Researcher: The target is an anti-sigma factor antagonist from Calditrichota: MLKIKKSSIDNIGVITLVGKLSGIDCTGTIQEKVKEINSKEKIKNFIVDMAKVKWIDSTGLGELIATLSSVQKQGGNMVLVNIPSPVQSLLKMTNLDQIFDTFNNMDDALAAFNSKKKK

The starting design is a 90-residue minibinder: SMTPKEFLEEVRRVIETEKDKEEIEKALRPILDKFFDDNYEYFEKKEDEDPESLLYYYFYTGAMAVGYIYVNLSKEKAREALKGLYKNAQ

Predicted structure:
Amino acid sequence: MLKIKKSSIDNIGVITLVGKLSGIDCTGTIQEKVKEINSKEKIKNFIVDMAKVKWIDSTGLGELIATLSSVQKQGGNMVLVNIPSPVQSLLKMTNLDQIFDTFNNMDDALAAFNSKKKK
Amino acid sequence: SMTPKEFLEEVRRVIETEKDKEEIEKALRPILDKFFDDNYEYFEKKEDEDPESLLYYYFYTGAMAVGYIYVNLSKEKAREALKGLYKNAQ
């Protein structure tokens, strides 16, 4: 079961994922939180904190990809941080590490937005 | 049984020939199902430590991700992602 926590830092939305990013129940869930933050706080840039993600399947990957697309269409960017080793291996093996900007920690992700450069 | 290489070739065919983004997932579904059914023992895992089963899982999950990339981002990015999966095929 996935629990999603939301917050913000310096006009950047922070989405914290806890549990399993898998199964039909995760469809649309991250997109909903991003939409809430965007509409209420006019925030276009997002960090997805994955430190507490225990598992991810193809549905979970689809949710992340769809959320990235939605954020980019609104002129923002979405990056991933604190990716657990099993999830990092999946991203590398599927070549999705070329699709997502990823960082080892929150500070590096925040610095990347301050540099106004995309990696 | 459909091999990972044969599977990726079928995925490539769909990505290269299907013009309707809304139909990509429908076109991929039979290919995904056949790969799963032909290699069912690798997908029945309760064990996350078997390297060969993980490899089959990665090909299956990666092919679905390629479809999502095509639909949500672009055909060009989907092709790039698929190229990476080929490099990981044996």
């Amino acid at each position: 079961m996935l629990k999603i926590k939301k917050s913000s830092i310096d006009n950047i939305g922070v989405i914290t994922l806890v549990g399993k990013l898998s199964g039909i129940d995760c469809t649309g869930t991250i997109q909903e939180k991003v939409k809430e933050i965007n509409s209420k706080e006019k925030i276009k840039n997002f960090i997805v904190d994955m430190a507490k993600v225990k598992w991810i399947d193809s549905t979970g990957l689809g949710e992340l990809i769809a959320t990235l697309s939605s954020v980019q269409k609104q002129g923002g960017n979405m990056v991933l941080v604190n990716i657990p080793s099993p999830v990092q291996s999946l991203l590398k093996m599927t070549n999705l590490d070329q699709i997502f900007d990823t960082f080892n920690n929150m500070d590096d992700a925040l610095a990347a937005f301050n540099s106004k450069k995309k990696k | 049984s459909m091999t990972p290489k044969e599977f990726l070739e079928e995925v490539r065919r769909v990505i290269e020939t299907e013009k309707d983004k809304e139909e990509i997932e429908k076109a991929l579904r039979p290919i995904l199902d056949k790969f799963f059914d032909d290699n069912y023992e690798y997908f029945e895992k309760k064990e996350d430590e078997d390297p060969e089963s993980l490899l089959y899982y990665y090909f299956y999950t990666g092919a679905m991700a390629v479809g999502y990339i095509y639909v949500n981002l672009s055909k060009e990015k989907a092709r790039e992602a698929l190229k990476g999966l080929y490099k990981n095929a044996q």

Where do they meet?

Modeller: Binder helices 3 and 4 cover a largely hydrophobic, helical surface that includes target I65, L90, M93, L96 and I99, with target W55 on an adjoining loop. All structures and outcomes here are computed predictions, not measurements. Each round is compared with the reference, the best design so far.

Researcher: What does A81→V do? This helix 4 alanine only grazes target T94 and N95.

Modeller: It ranks better and becomes the reference. Valine reaches target L96 and I99, probably filling hydrophobic space that alanine leaves empty.

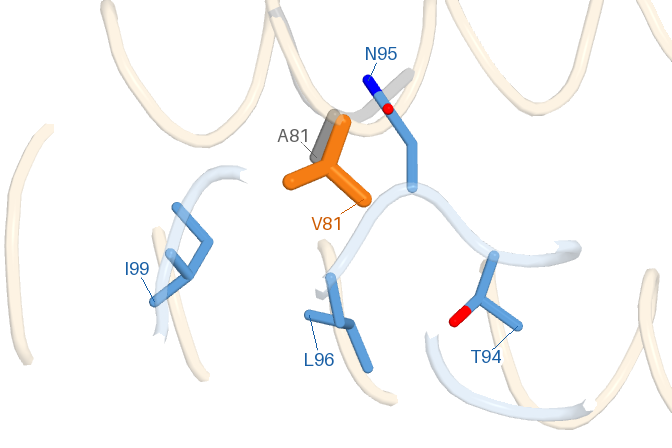
A81→V beside target T94, N95, L96 and I99, with the old side chain gray, the new one orange and the target blue. Each close-up shows one of several predicted models, with close polar atoms joined by dashes; only those that persist from model to model count as bonds in the text.

Researcher: And L55→F, in helix 3, where leucine just brushes target M93?

Modeller: Predicted binding is far weaker. Phenylalanine finds no lasting target contact, though binder E47 now meets target W55. The ring may disturb the binder's own packing.

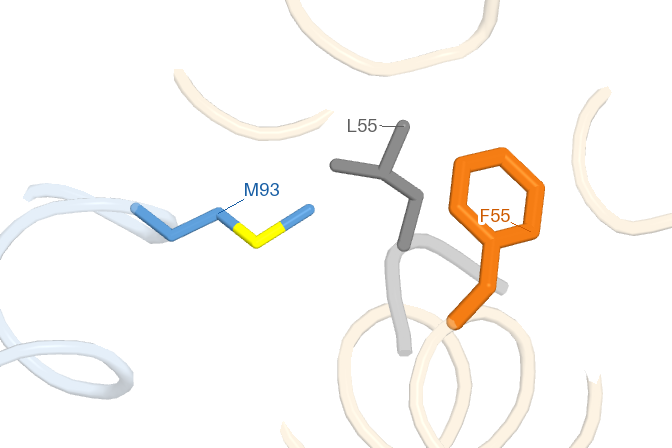
L55→F near target M93.

Researcher: Y58, also in helix 3, rests against target L90 and M93. What about Y58→F?

Modeller: That ranks worse. The ring keeps both partners, so the contacts don't explain the loss, although it suggests the hydroxyl contributes something.

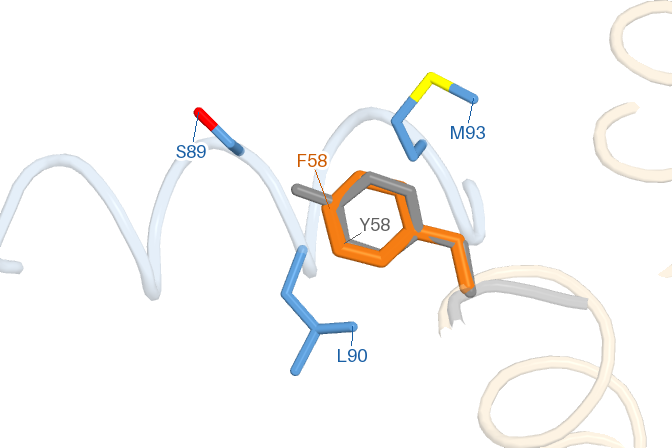
Y58→F with target S89, L90 and M93.

Researcher: And Y58→E, at the same spot?

Modeller: The predicted effect is strongly negative. Glutamate keeps target M93 but loses L90. A charge is probably a poor substitute for a ring on this nonpolar patch.

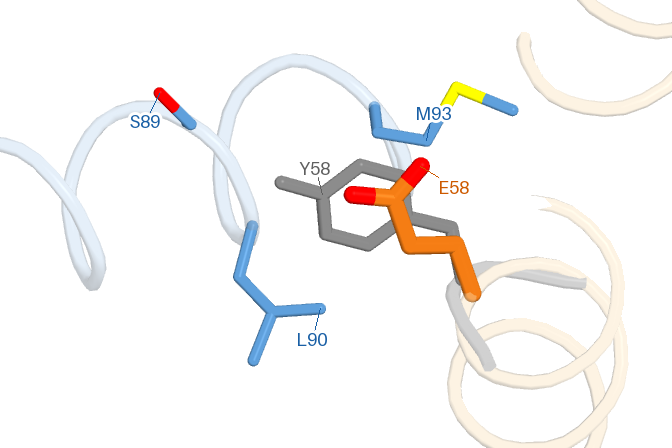
Y58→E with target S89, L90 and M93.

Researcher: In helix 4, L85 lies against target T94. How does L85→F fare?

Modeller: It is predicted to boost binding and joins the reference. Phenylalanine covers target M93 as well as T94. Binder F59 also reaches target M93, binder L73 meets target I99, and binder N88 hydrogen-bonds to the target K92 backbone, while V81 loses target L96. Closer packing around the methionine may explain the gain.

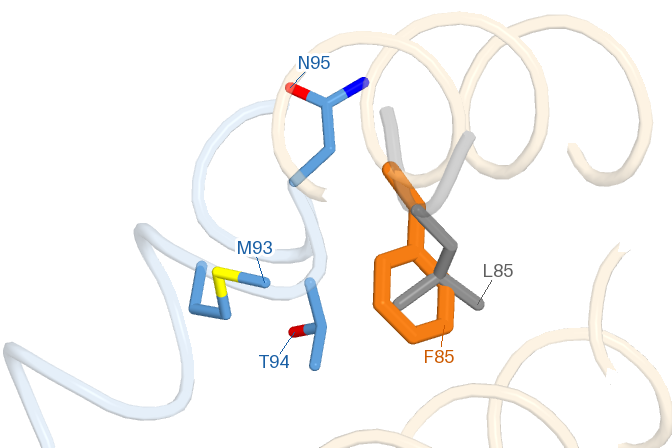
L85→F with target M93, T94 and N95.

Researcher: Helix 3's N72 touches target A66 and makes a backbone hydrogen bond to target S69. What happens with N72→A?

Modeller: The ranking is about level, so asparagine stays. The A66 contact goes but the bond survives, suggesting the side chain adds little.

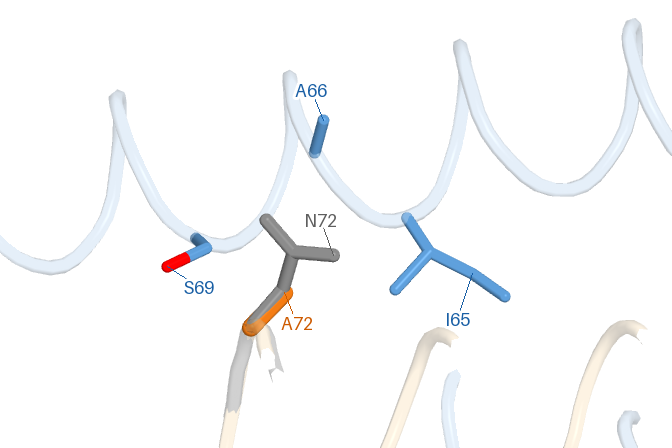
N72→A with target I65, A66 and S69.

Researcher: What about F59→L, in helix 3, where the ring now leans on target M93?

Modeller: It ranks far worse. Leucine has no persistent target contact, although binder I69 picks up target L96. The ring's reach seems important for enclosing M93, and it may also brace the binder.

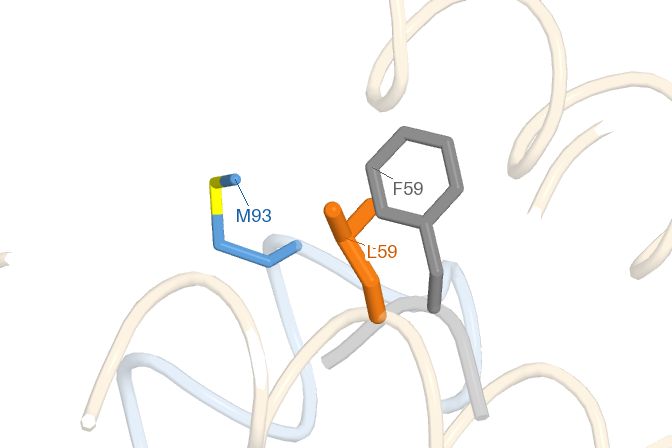
F59→L near target M93.

Researcher: E80, in helix 4, has a backbone hydrogen bond with target N95. Does E80→D matter?

Modeller: Predicted binding is essentially unchanged. The bond persists, probably because it doesn't depend on side-chain length.

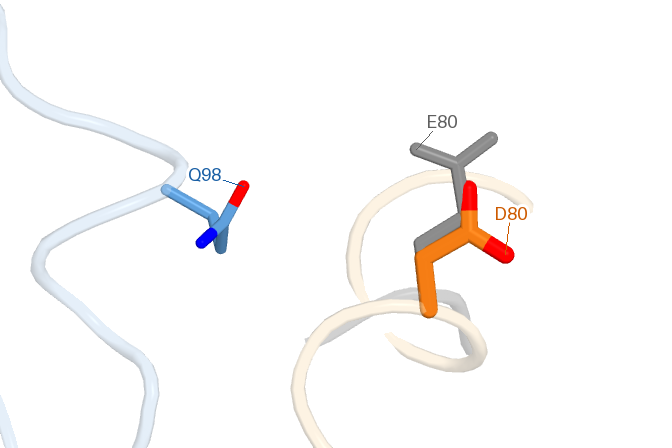
E80→D near target Q98.

Researcher: And reversing that charge with E80→K?

Modeller: The predicted effect is neutral, and glutamate stays. Lysine only skims target N95 and Q98, without the bond, so neither charge nor bond appears essential here.

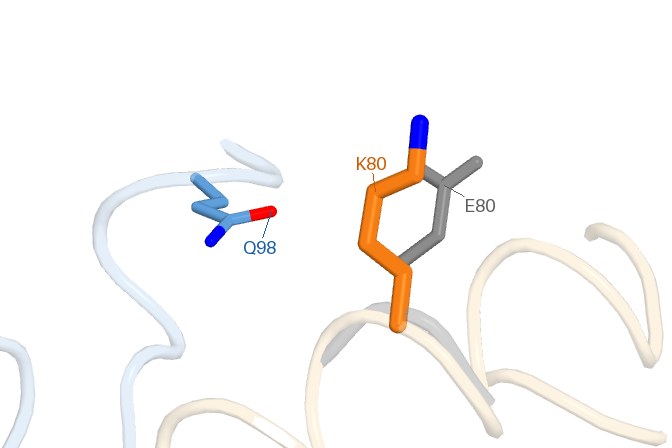
E80→K near target Q98.

Researcher: Next is Y57→T + Y68→F + I69→L, all in helix 3. Y57 contacts target W55 and hydrogen-bonds to the target I56 backbone, Y68 covers target G62 and I65, and I69 touches target I65 and I99.

Modeller: Together they rank worse. T57 loses touch with the target, F68 keeps the same partners, and L69 adds target L96, as does V81. Binder L73 loses target I65 and I99. Removing the ring at 57 is a plausible cause, but no mutation is isolated.

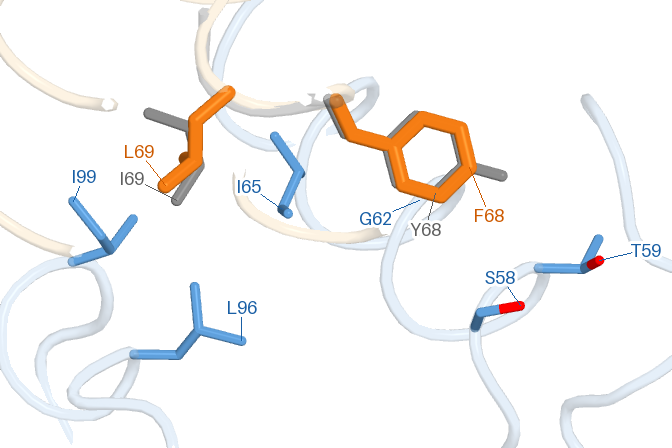
Y68→F and I69→L with target S58, T59, G62, I65, L96 and I99.

Researcher: In the reference, helix 2's D48 sits against target W55. What does D48→E do?

Modeller: It is predicted to diminish binding sharply. Glutamate makes no steady contact, and binder F59 loses target M93, while binder Y68 gains target S58 and binder I69 gains target L96. These scattered changes suggest the longer side chain shifts how the binder sits.

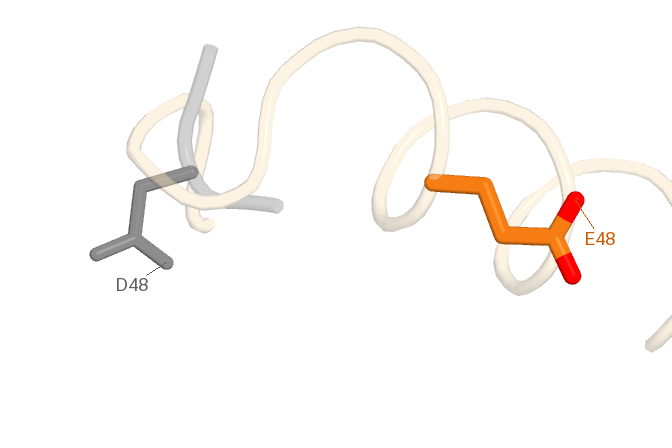
D48→E, with the old binder overlaid on the new pose and no target residue close enough to draw.

Researcher: What about Y57→F alone, given that tyrosine's contact with target W55 and bond to target I56?

Modeller: Predicted binding is stronger, making this the reference. The hydrogen bond disappears, but phenylalanine touches target W55, D57 and L90. Without its hydroxyl, the ring can probably settle into a more nonpolar position.

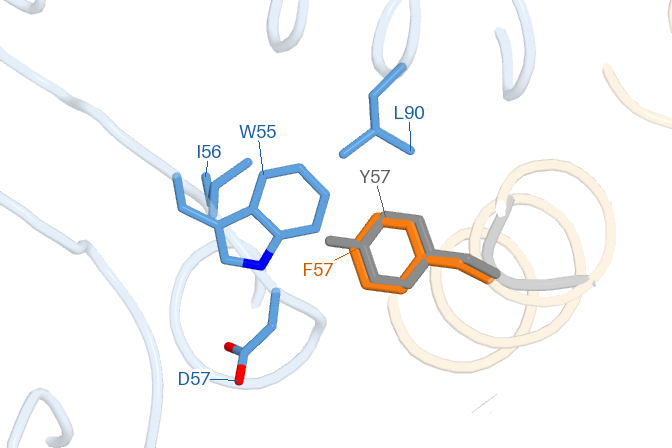
Y57→F with target W55, I56, D57 and L90.

Researcher: Now K46→A + Y68→D + L73→F. K46, in helix 2, has no regular target contact. In helix 3, Y68 lies on target G62 and I65, and L73 on target I65 and S69.

Modeller: The combination ranks better, and all three carry forward. A46 meets target W55, D68 keeps only target I65, and F73 adds target L68. Binder Y58 gains target S89 and binder A65 gains target L61, while F57 loses target L90. Wider hydrophobic coverage may help, but the credit can't be divided.

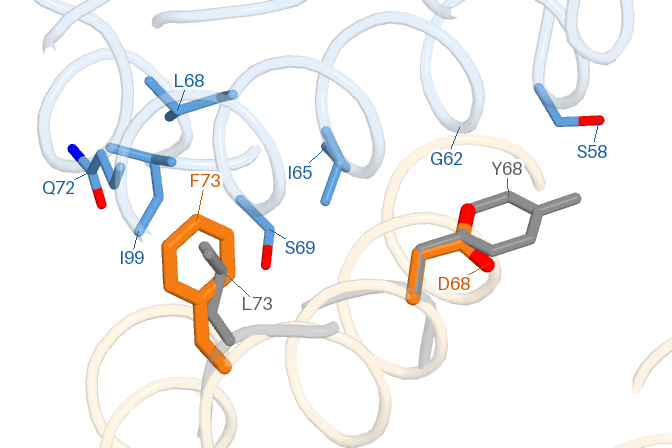
L73→F and Y68→D with target S58, G62, I65, L68, S69, Q72 and I99.

Researcher: Binder I69 bridges target I65 and I99. How about I69→T?

Modeller: It ranks far worse, and the binder can no longer be placed reliably. Smaller, polar threonine presumably leaves that hydrophobic space poorly filled.

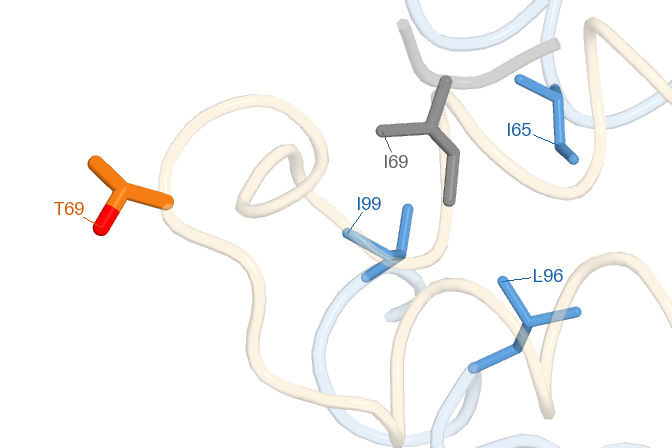
I69→T overlaid on the earlier design's pose, with target I65, L96 and I99.

Researcher: And Y58→D + F73→N + V81→I? Y58 touches target S89, L90 and M93, and F73 touches target I65, L68 and S69. V81 contacts target N95 and I99, with a backbone hydrogen bond to N95.

Modeller: Predicted binding is much weaker, with no trustworthy pose to inspect. Replacing two rings with small polar groups is the likely cause, consistent with Y58→E, though the mutations aren't separated.

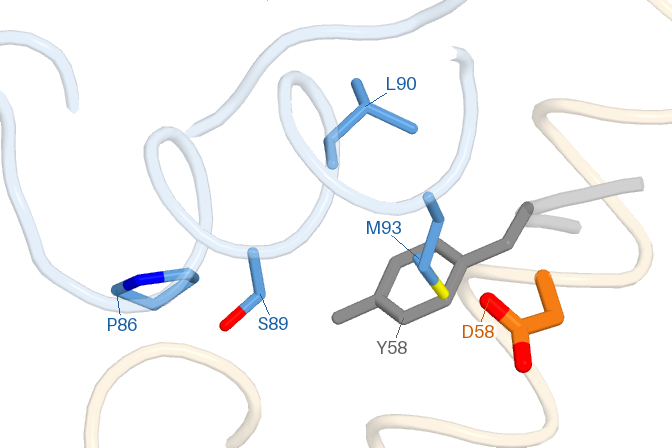
Y58→D with target P86, S89, L90 and M93.

Researcher: What about M64→F + D68→M + V81→I? Helix 3's M64 touches target S58, D68 touches target I65, and V81 is as before.

Modeller: The ranking barely moves, so none is kept. F64 stays on target S58, M68 adds target G62, and I81 adds target L96 and Q98. Binder Y60 meets target S58, while E80 loses its bond. Extra contact brings no net benefit here, but isoleucine at 81 seems tolerable in this company.

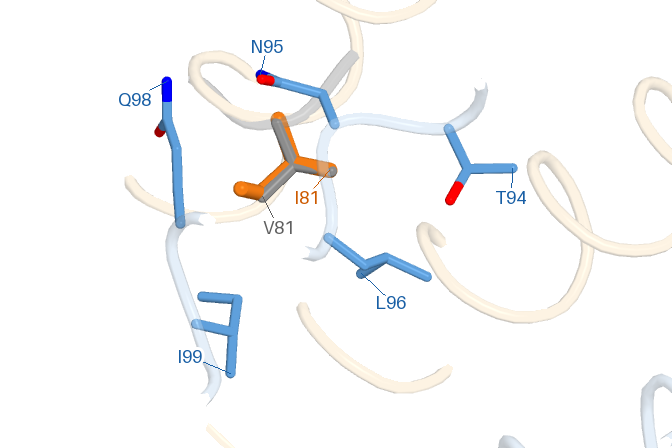
V81→I with target T94, N95, L96, Q98 and I99.

Researcher: T61, in helix 3, contacts target S58 and L90. What does T61→A do?

Modeller: The predicted effect is negligible, and threonine stays. Alanine keeps only S58, which binder Y60 also reaches. The L90 contact looks dispensable, perhaps because binder Y58 covers that leucine too.

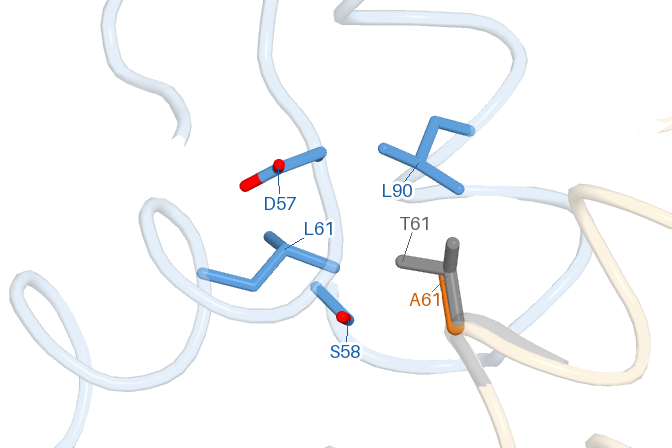
T61→A with target D57, S58, L61 and L90.

Researcher: And N72→S, with asparagine still touching target A66 and bonded to target S69?

Modeller: It ranks about the same and isn't adopted. Like alanine, serine loses A66 and keeps the backbone bond, again suggesting the side chain matters little.

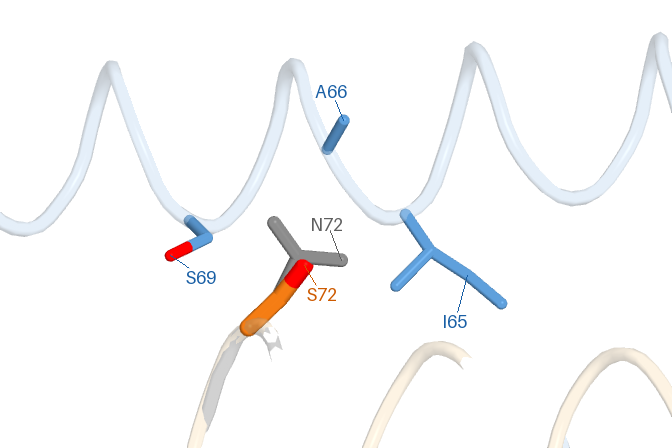
N72→S with target I65, A66 and S69.

Researcher: Helix 4's K77 lies along target I99. What about K77→R?

Modeller: Predicted binding holds steady, so lysine remains. Arginine keeps I99 and adds a hydrogen bond to the target Q98 backbone, which may be too exposed to water to pay off.

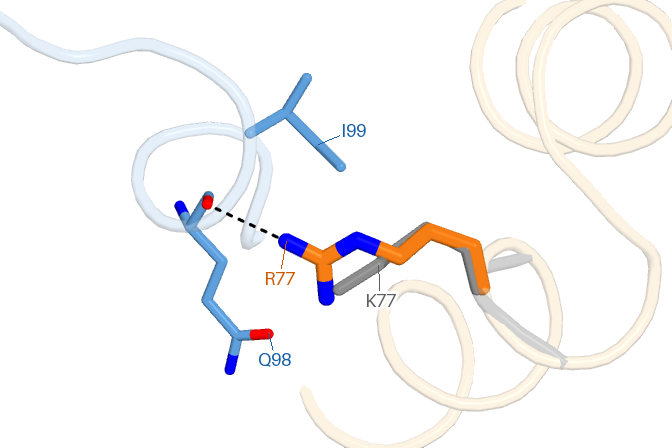
K77→R with target Q98 and I99.

Researcher: Which design comes out best overall?

Modeller: The one carrying K46→A + Y57→F + Y68→D + L73→F + V81 in place of A81 + L85→F. It ranks far better than the start, and its predicted interface is confident. Its sequence is: SMTPKEFLEEVRRVIETEKDKEEIEKALRPILDKFFDDNYEYFEKAEDEDPESLLYFYFYTGAMAVGDIYVNFSKEKAREVLKGFYKNAQ

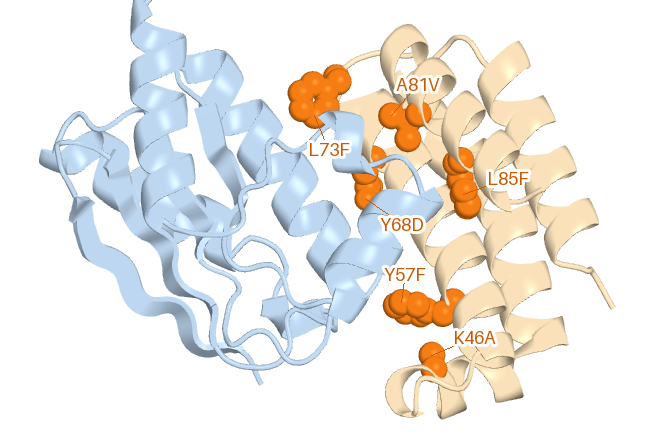
The final complex, with the target pale blue, the binder pale orange and side chains that differ from the start as orange spheres.

Researcher: So what does this target want from a binder?

Modeller: The predictions favor hydrophobic coverage of three regions. Around target L90 and M93, they favor binder Y58, hydroxyl included, with phenylalanines at 59 and 85. Around target I65 and I99, they favor nonpolar binder residues such as I69 and V81, and possibly F73, which arrives only in combination. At target W55, they favor binder F57, flanked in the final model by A46, L54 and E47, the last also forming a salt bridge with target K20.

Binder positions 61, 72, 77 and 80 tolerate the substitutions tried, and an extra hydrogen bond or contact doesn't guarantee a predicted gain. The changes to avoid in the binder are an acid at 58, a polar residue at 69, a smaller side chain at 59, a ring at 55 and lengthening D48 to glutamate.